Nanobody variants against an Algoriphagus HPt domain-containing protein

The target, an HPt domain-containing protein from Algoriphagus (possibly one domain of it): MKIKMDAIETPSLQYLHSLAKGNGQFENKIIKVLIKELPYEFKDYQKAIKSKNYFLASESVHKIKHKIAFFQMKNAYSIAEAHELSLREGQLIYQGEFLEIVTKIINFLSDCMD

The starting nanobody (VHH): QVQLQESGGGLVQPGSSLRLSCAASGFNFLMTEMHWVRQAPGKGPEWVSSIFMLGAETNYATSVKGRFSISRDNPSKTLYLQMNSLRPEDSAVYYCAAEDLRVLVTEDSENLYRGQGTQVTVSS

Predicted structure:
Amino acid sequence: MKIKMDAIETPSLQYLHSLAKGNGQFENKIIKVLIKELPYEFKDYQKAIKSKNYFLASESVHKIKHKIAFFQMKNAYSIAEAHELSLREGQLIYQGEFLEIVTKIINFLSDCMD
Amino acid sequence: QVQLQESGGGLVQPGSSLRLSCAASGFNFLMTEMHWVRQAPGKGPEWVSSIFMLGAETNYATSVKGRFSISRDNPSKTLYLQMNSLRPEDSAVYYCAAEDLRVLVTEDSENLYRGQGTQVTVSS
Repeated sequence: MKIKMDAIETPSLQYLHSLAKGNGQFENKIIKVLIKELPYEFKDYQKAIKSKNYFLASESVHKIKHKIAFFQMKNAYSIAEAHELSLREGQLIYQGEFLEIVTKIINFLSDCMD
Repeated sequence: QVQLQESGGGLVQPGSSLRLSCAASGFNFLMTEMHWVRQAPGKGPEWVSSIFMLGAETNYATSVKGRFSISRDNPSKTLYLQMNSLRPEDSAVYYCAAEDLRVLVTEDSENLYRGQGTQVTVSS
């Protein structure tokens, strides 16, 4: 049974900015880590899904979920958390929503690099 | 309809530079790993280079490392290959290829696409 889905939010760096407390070097370092790591975690997730290793996929979702937190996307975080838990039960209920969340964040990060 | 259109090939002398372009449409360009593959006459395909989403990592075949540079421009949905210090052994048809990483488990769908290629010829 799926959780009732509110609209996936638009990503924002407002939380990261407030966490950095005006330290632009720290903020940029975190953004660089997100840009480097998120694509690999997503590829690992897809590889695990393709091999039907749903526990391993849930570990990738766990890592990605904590990156979602930097973008101030509460509904997306809840979807990722539900996906993580349902994967441990062998279920793919939230796969489509999770792909859309990652797509949205990748688009946002791509715009930041321009 | 997925399309990959390579351009920028030509006939050049050894030591010259060329920049290949690959225009993409009909799929989610940002959620793809992009590749350049080349094939010389009478030989099998040879992987040349790859670039991951957001440009997070680039990889090169040993034969081109330090001479070729892969890049992507996501707003224009275009992949590039800058080829410097060209050698006769670089002569080949160069293809761009896309691996779509948004494959859903419940879909039996194609996730790898290749263009028609552009000819590069390096001769004295």

The site on the target is mostly helical. One stretch runs from Ile35 to Lys50 and includes Pro39, Tyr40, Phe42, Lys43 and Gln46; another runs from Gln95 to Ser110 and includes Leu99, Thr103, Ile106 and Asn107. Lys52 and Met113 lie in loops. Numbering is sequential along each chain and follows no antibody scheme.

All structures and effects on binding are computed rather than measured. Each step edits the binder and is compared with the parent sequence, meaning the best design so far.

Step 1, Phe52→Ser/Met53→Leu in CDR2, is disfavored by the calculation. Neither the start nor this variant can be placed reliably on the target, so contacts cannot explain the result. The start remains the parent sequence.

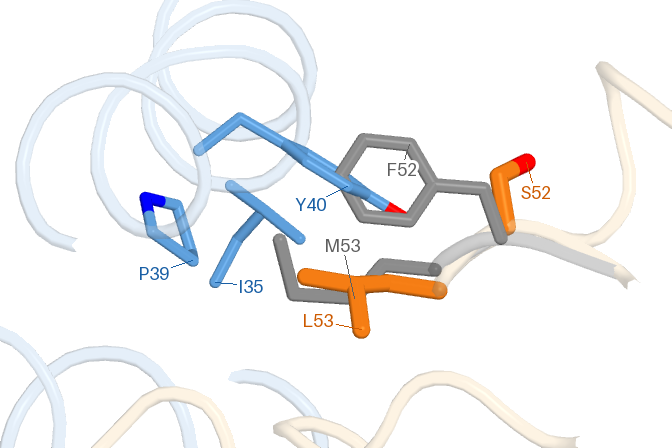
Phe52→Ser/Met53→Leu near target Ile35, Pro39 and Tyr40, with the old binder laid onto the new pose, old side chains in gray, new ones in orange and target residues in blue. In every panel, a dashed line is a polar contact in that particular model; some don't hold up in repeat predictions, and the text doesn't count them.

In step 2, Leu30→Asn in CDR1, predicted affinity rises. The binder now takes a well-defined pose, in which Asn30 hydrogen bonds to target Asn107. An amide can pair with this polar partner as leucine cannot, which plausibly helps fix the loop in place. The edit is carried forward.

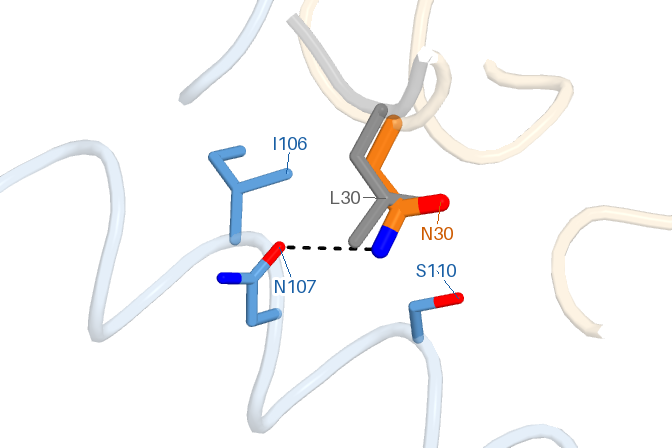
Leu30→Asn with target Ile106, Asn107 and Ser110.

Step 3, Arg102→Gly in CDR3, is predicted to be tolerated, with no real change. The arginine forms a salt bridge with target Glu100 and both hydrogen bonds to and rests against Thr103; glycine has no lasting contact. Binder Phe52 also leaves target Pro39, and binder Leu104 leaves Gln95. The contacts do not explain why these losses cost so little. The parent sequence keeps Arg102.

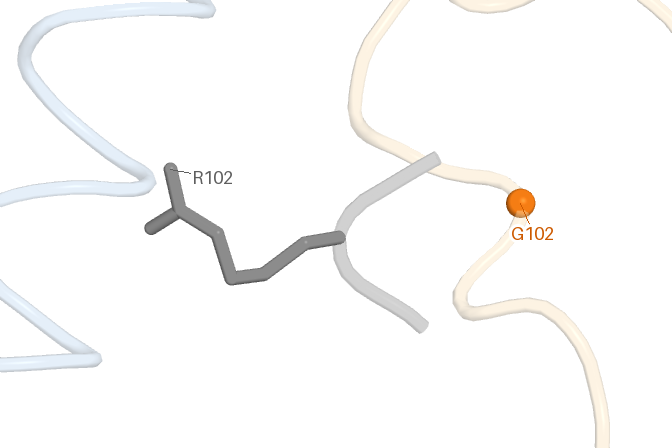
Arg102→Gly, with the old binder laid onto the new pose.

With Asn30→Met in step 4, predicted affinity falls sharply. Methionine cannot reproduce the hydrogen bond to target Asn107, and the pose becomes uncertain, as it is with leucine. Together these variants suggest that position 30 needs a polar group, and Asn30 stays.

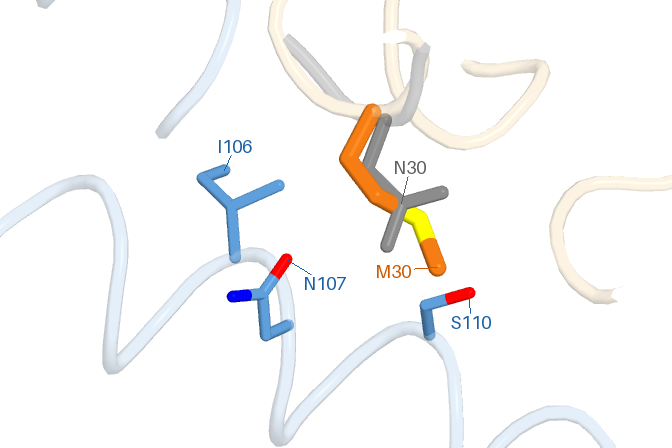
Asn30→Met with target Ile106, Asn107 and Ser110.

Step 5 makes Met53→Leu alone, and the calculation favors it. Methionine lies against target Pro39 and Phe42, whereas leucine keeps only Pro39. Elsewhere, binder Leu101 gains packing against target Lys43, and binder Ala56 loses Pro39. The shorter, branched side chain may let the loops seat better. Leu53 joins the parent sequence.

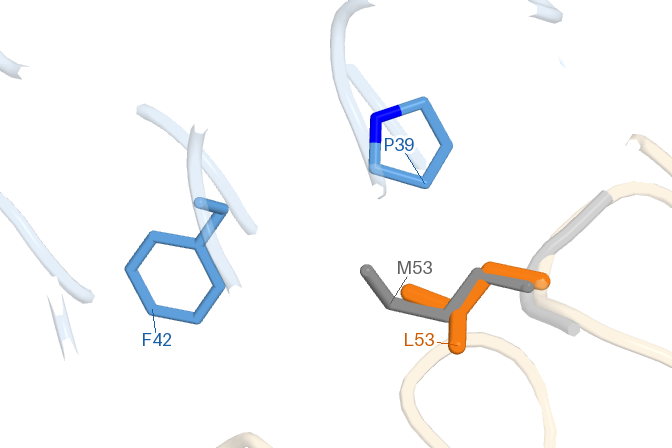
Met53→Leu with target Pro39 and Phe42.

Step 6, Ala56→Asp in CDR2, is predicted to be severely damaging. Ala56 makes a backbone hydrogen bond to target Lys36, while the variant has no dependable pose. Although a lysine is nearby, a larger, charged side chain probably does not fit such a close approach. The edit is dropped.

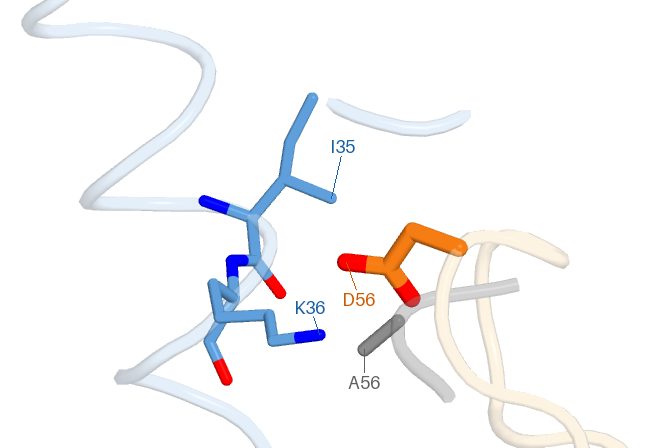
Ala56→Asp near target Ile35 and Lys36, with the variant laid onto the earlier design's pose.

In step 7, Val105→Ala in CDR3 is predicted to be advantageous. Valine sits against target Ile49 and Lys50, and alanine against Gln46 and Ile49. Trimming the side chain may let the loop settle closer to the helix around Gln46. Ala105 is carried forward.

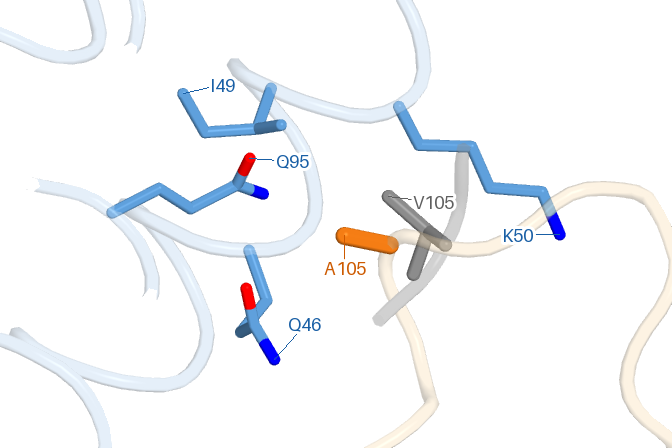
Val105→Ala with target Gln46, Ile49, Lys50 and Gln95.

Step 8 combines Phe52→Ser/Arg102→Gly, and predicted affinity falls. The Phe52 ring covers target Pro39, Tyr40 and Lys43, but serine only grazes Pro39. Arg102, which in this parent sequence engages target Gln46, Leu99, Glu100 and Thr103, gives way to a glycine that just brushes Gln46. Binder Glu57, Leu101 and Leu104 also lose contacts, and new packing by binder Met31, Glu33 and Leu53 apparently does not compensate. Neither edit is kept.

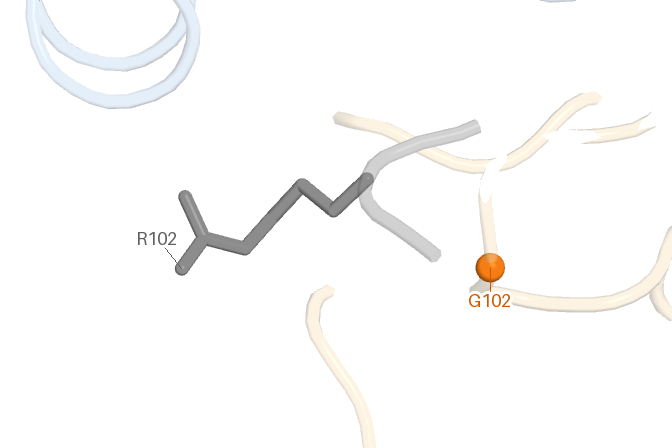
Arg102→Gly in step 8, with the old binder laid onto the new pose.

Step 9, Thr32→Ala in CDR1, leaves predicted affinity about the same. Neither residue holds a contact with the target, which fits the neutral result. The parent sequence is unchanged.

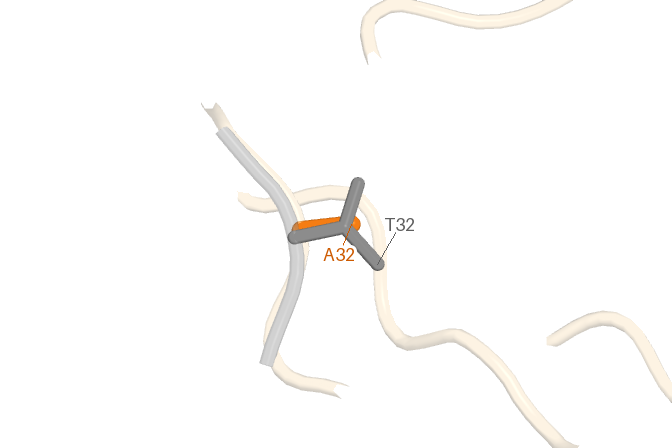
Thr32→Ala in the binder.

Step 10 makes Phe52→Ser alone, and the calculation is indifferent to it. The ring's packing on target Pro39, Tyr40 and Lys43 shrinks to a light touch on Pro39, and binder Glu57 loses its hydrogen bond to Tyr40. New packing may offset this, as binder Glu33, Leu53 and Glu57 meet target Lys43, Ile106 and Lys36, respectively. Serine alone therefore does not account for step 8. Phe52 stays.

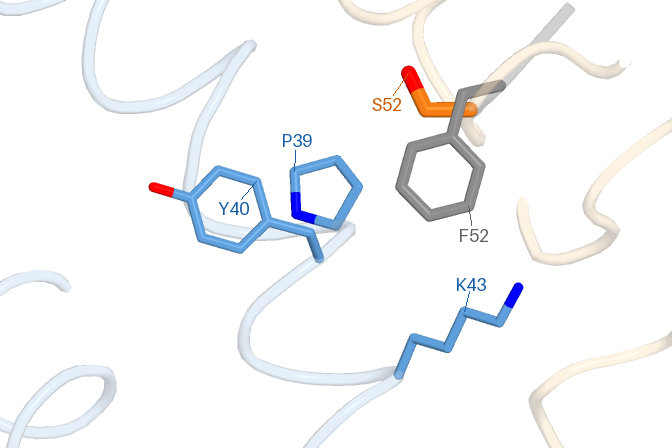
Phe52→Ser with target Pro39, Tyr40 and Lys43.

Step 11, Met31→Asn in CDR1, is strongly disfavored. Methionine reaches target Phe42, Thr103 and Ile106, bridging the two helical stretches, while asparagine retains only Ile106. A short polar side chain seems a poor filler for this largely nonpolar patch, and Met31 is retained.

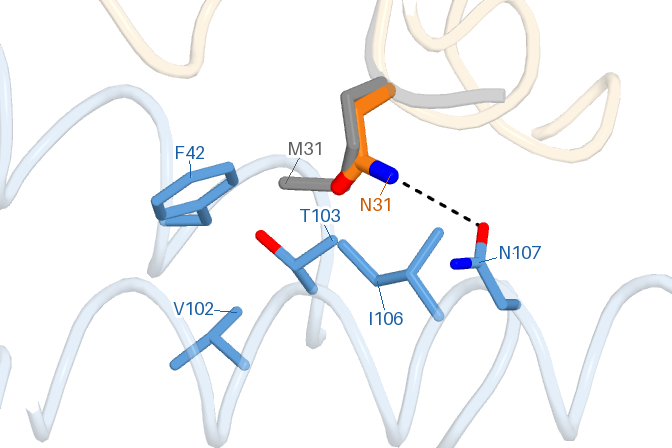
Met31→Asn with target Phe42, Val102, Thr103, Ile106 and Asn107.

In step 12, Leu104→His in CDR3, predicted affinity falls steeply. Leucine rests on target Gln46; histidine hydrogen bonds to it and packs against Ile49. These contacts do not explain the loss, though partly burying a polar ring could be costly. Leu104 stays.

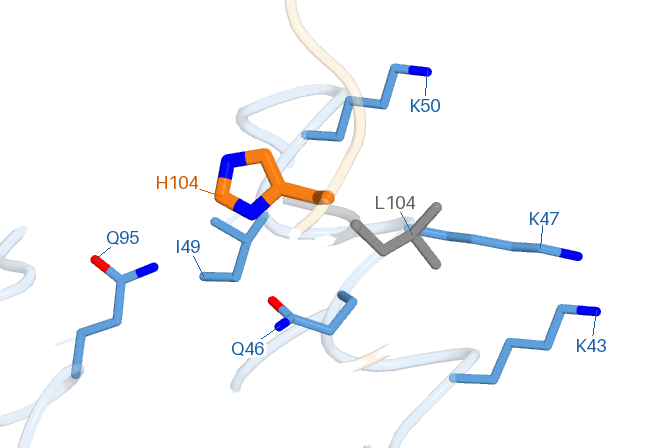
Leu104→His with target residues including Gln46, Ile49 and Gln95.

Step 13, Thr32→Ala/Arg102→Gly, is favored by the calculation. Position 32 still has no lasting target contact. Gly102 gives up the arginine's interactions with target Gln46, Glu100 and Thr103 and only skims Leu99, but its CDR3 neighbors gain. Binder Val103 and Ala105 form backbone hydrogen bonds to target Gln46 and Gln95, respectively, and binder Leu104 shifts its packing from Gln46 to Gln95. Glycine's flexibility may permit this rearrangement. However, each edit alone is neutral (Arg102→Gly on an earlier parent sequence), so neither can take the credit. Both are carried forward.

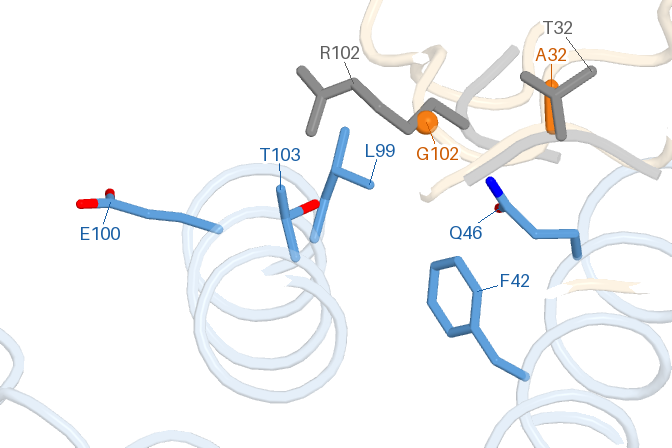
Thr32→Ala/Arg102→Gly with target Phe42, Gln46, Leu99, Glu100 and Thr103.

Step 14, Met31→Tyr/Leu54→Glu, is predicted to be highly damaging. In the parent sequence, Met31 lies on target Phe42, Thr103 and Ile106, and Leu54 of CDR2 nestles among target Ile35, Ile106, Leu109, Ser110 and Met113. The variant cannot be placed with confidence. A bulky ring in the first patch, a charge in the second, or both could be responsible. The pair is dropped.

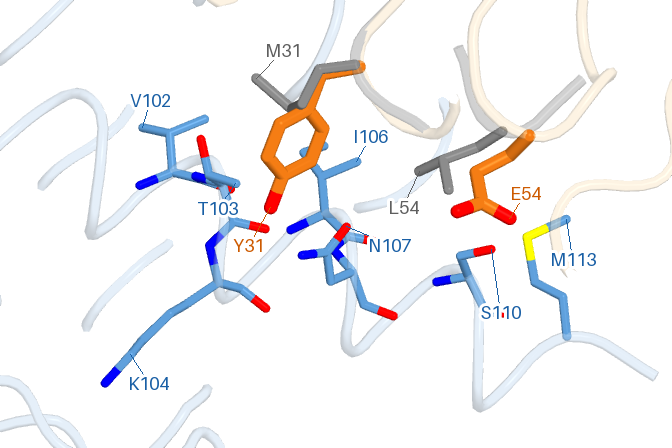
Met31→Tyr/Leu54→Glu near target Thr103, Ile106, Ser110 and Met113, with the variant laid onto the earlier design's pose.

With Phe52→Tyr/Leu104→Asn in step 15, predicted affinity falls. Tyrosine keeps target Pro39 and Lys43 and adds a hydrogen bond to Gln46, but loses Tyr40. Asparagine scarcely reaches target Gln95 and Leu99, where leucine packs. CDR2 packing shifts around target Pro39 and Phe42, binder Glu33 loses its salt bridge to Lys43, and binder Glu57 its hydrogen bond to Tyr40. The effects cannot be separated, although step 12 also argues against a polar residue at 104. Neither edit is kept.

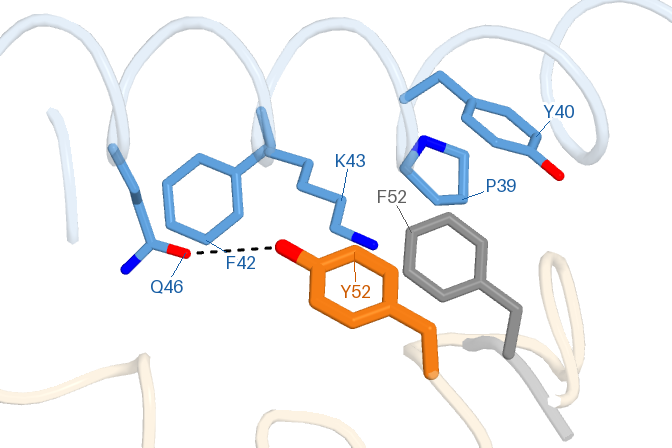
Phe52→Tyr with target Pro39, Tyr40, Phe42, Lys43 and Gln46.

Step 16, Leu112→Ile in CDR3, makes no appreciable difference to predicted affinity. The swap is conservative, and neither side chain steadily engages the target. The parent sequence keeps leucine.

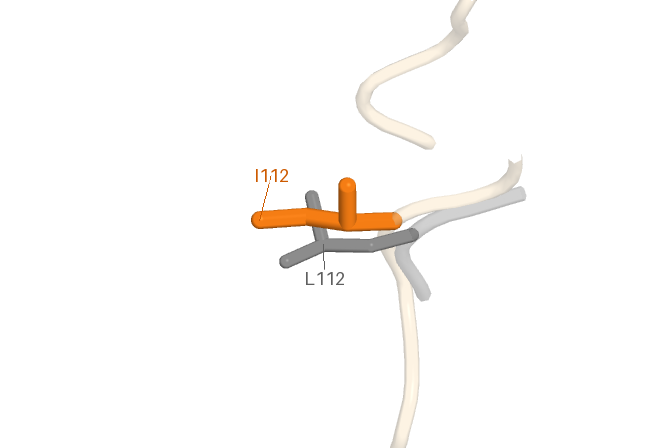
Leu112→Ile in the binder.

Step 17, Glu33→Tyr/Glu107→Tyr, is disfavored. Glu33 in CDR1 forms a salt bridge with target Lys43, and Glu107 in CDR3 with target Lys52. The tyrosines lie against the same lysines but carry no charge, so lost charge pairing at one or both positions is the likely cause. Both glutamates stay.

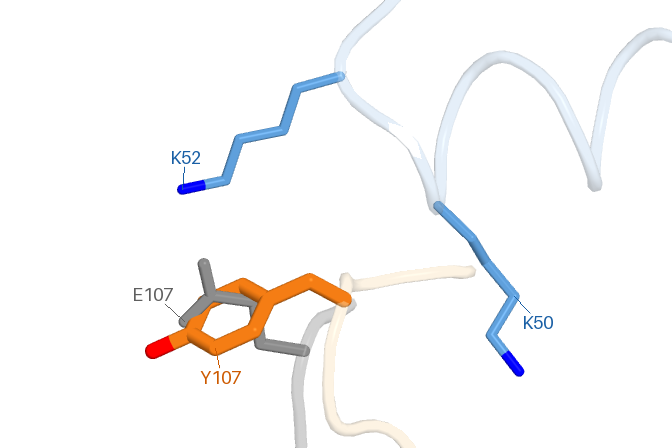
Glu107→Tyr with target Lys50 and Lys52.

In step 18, Ala105→Gln is predicted to be tolerated, without gain. Glutamine keeps the packing on target Ile49 and the backbone hydrogen bond to Gln95 but loses Gln46, and binder Glu107 stops packing on target Lys52. Since a longer side chain fits, valine's drawback may be branching near the backbone more than size. Ala105 stays.

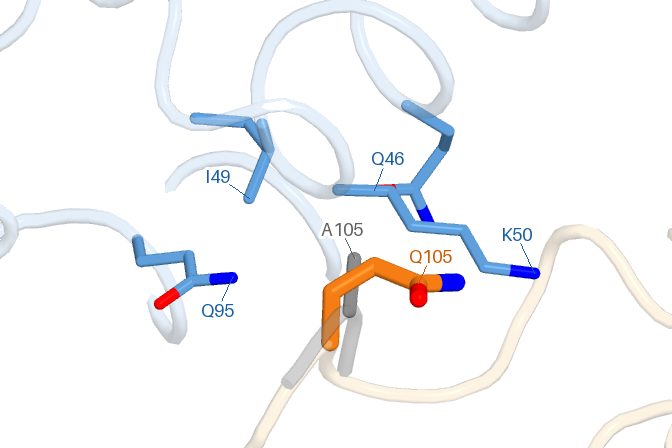
Ala105→Gln with target Gln46, Ile49, Lys50 and Gln95.

Step 19, Thr106→Asp in CDR3, leaves predicted affinity level. Threonine only grazes target Lys50, whereas aspartate meets Leu92 and hydrogen bonds to Gln95. In exchange, binder Ala105 loses its backbone bond to target Gln95, and binder Glu107 its packing and salt bridge with Lys52. Gains and losses appear to cancel, and the edit is not kept.

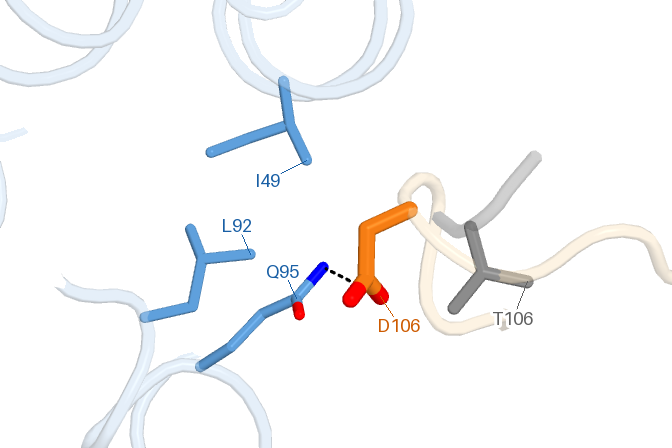
Thr106→Asp with target Ile49, Leu92 and Gln95.

The best design overall comes from step 13 and carries Leu30→Asn/Thr32→Ala/Met53→Leu/Arg102→Gly/Val105→Ala. The calculation ranks it far above the start and models its interface with confidence.

Its sequence: QVQLQESGGGLVQPGSSLRLSCAASGFNFNMAEMHWVRQAPGKGPEWVSSIFLLGAETNYATSVKGRFSISRDNPSKTLYLQMNSLRPEDSAVYYCAAEDLGVLATEDSENLYRGQGTQVTVSS

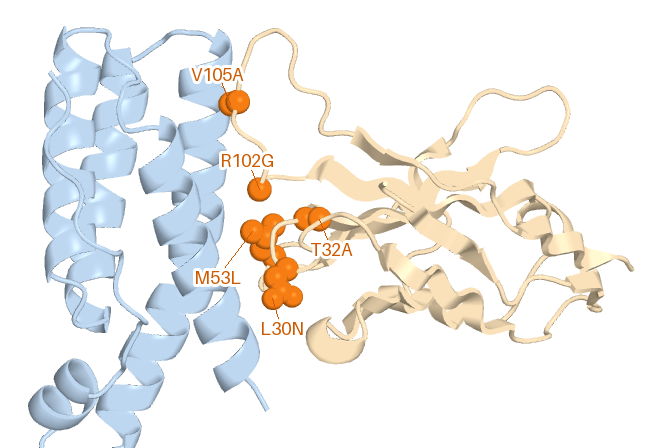
The whole final complex, with the target in pale blue, the binder in pale orange and side chains that differ from the start as orange spheres.

Against this target, the predictions favor a nonpolar center: binder Met31 across target Phe42, Thr103 and Ile106, binder Leu53 on Pro39, binder Leu54 in the patch around Ile35 and Leu109, and binder Leu101 on Phe42 and Lys43. Binder Phe52 adds packing, though serine alone is tolerated there. Around this center they favor matched polar partners, most clearly binder Asn30 for target Asn107, along with binder Glu33 and Glu107, tested only together, for target Lys43 and Lys52. Binder Glu57 and framework Asn74, neither of them varied, hydrogen bond to target Tyr40 and Ser110.

In CDR3, the favored design brings its backbone to target Gln46 and Gln95, with leucine at 104, alanine or glutamine at 105, and glycine at 102 accompanied by Ala32 in CDR1. The predictions argue against hydrophobic residues at binder position 30, a short polar residue at 31, aspartate at 56, polar replacements at 104, the Tyr31/Glu54 pair, and removing both lysine-facing charges.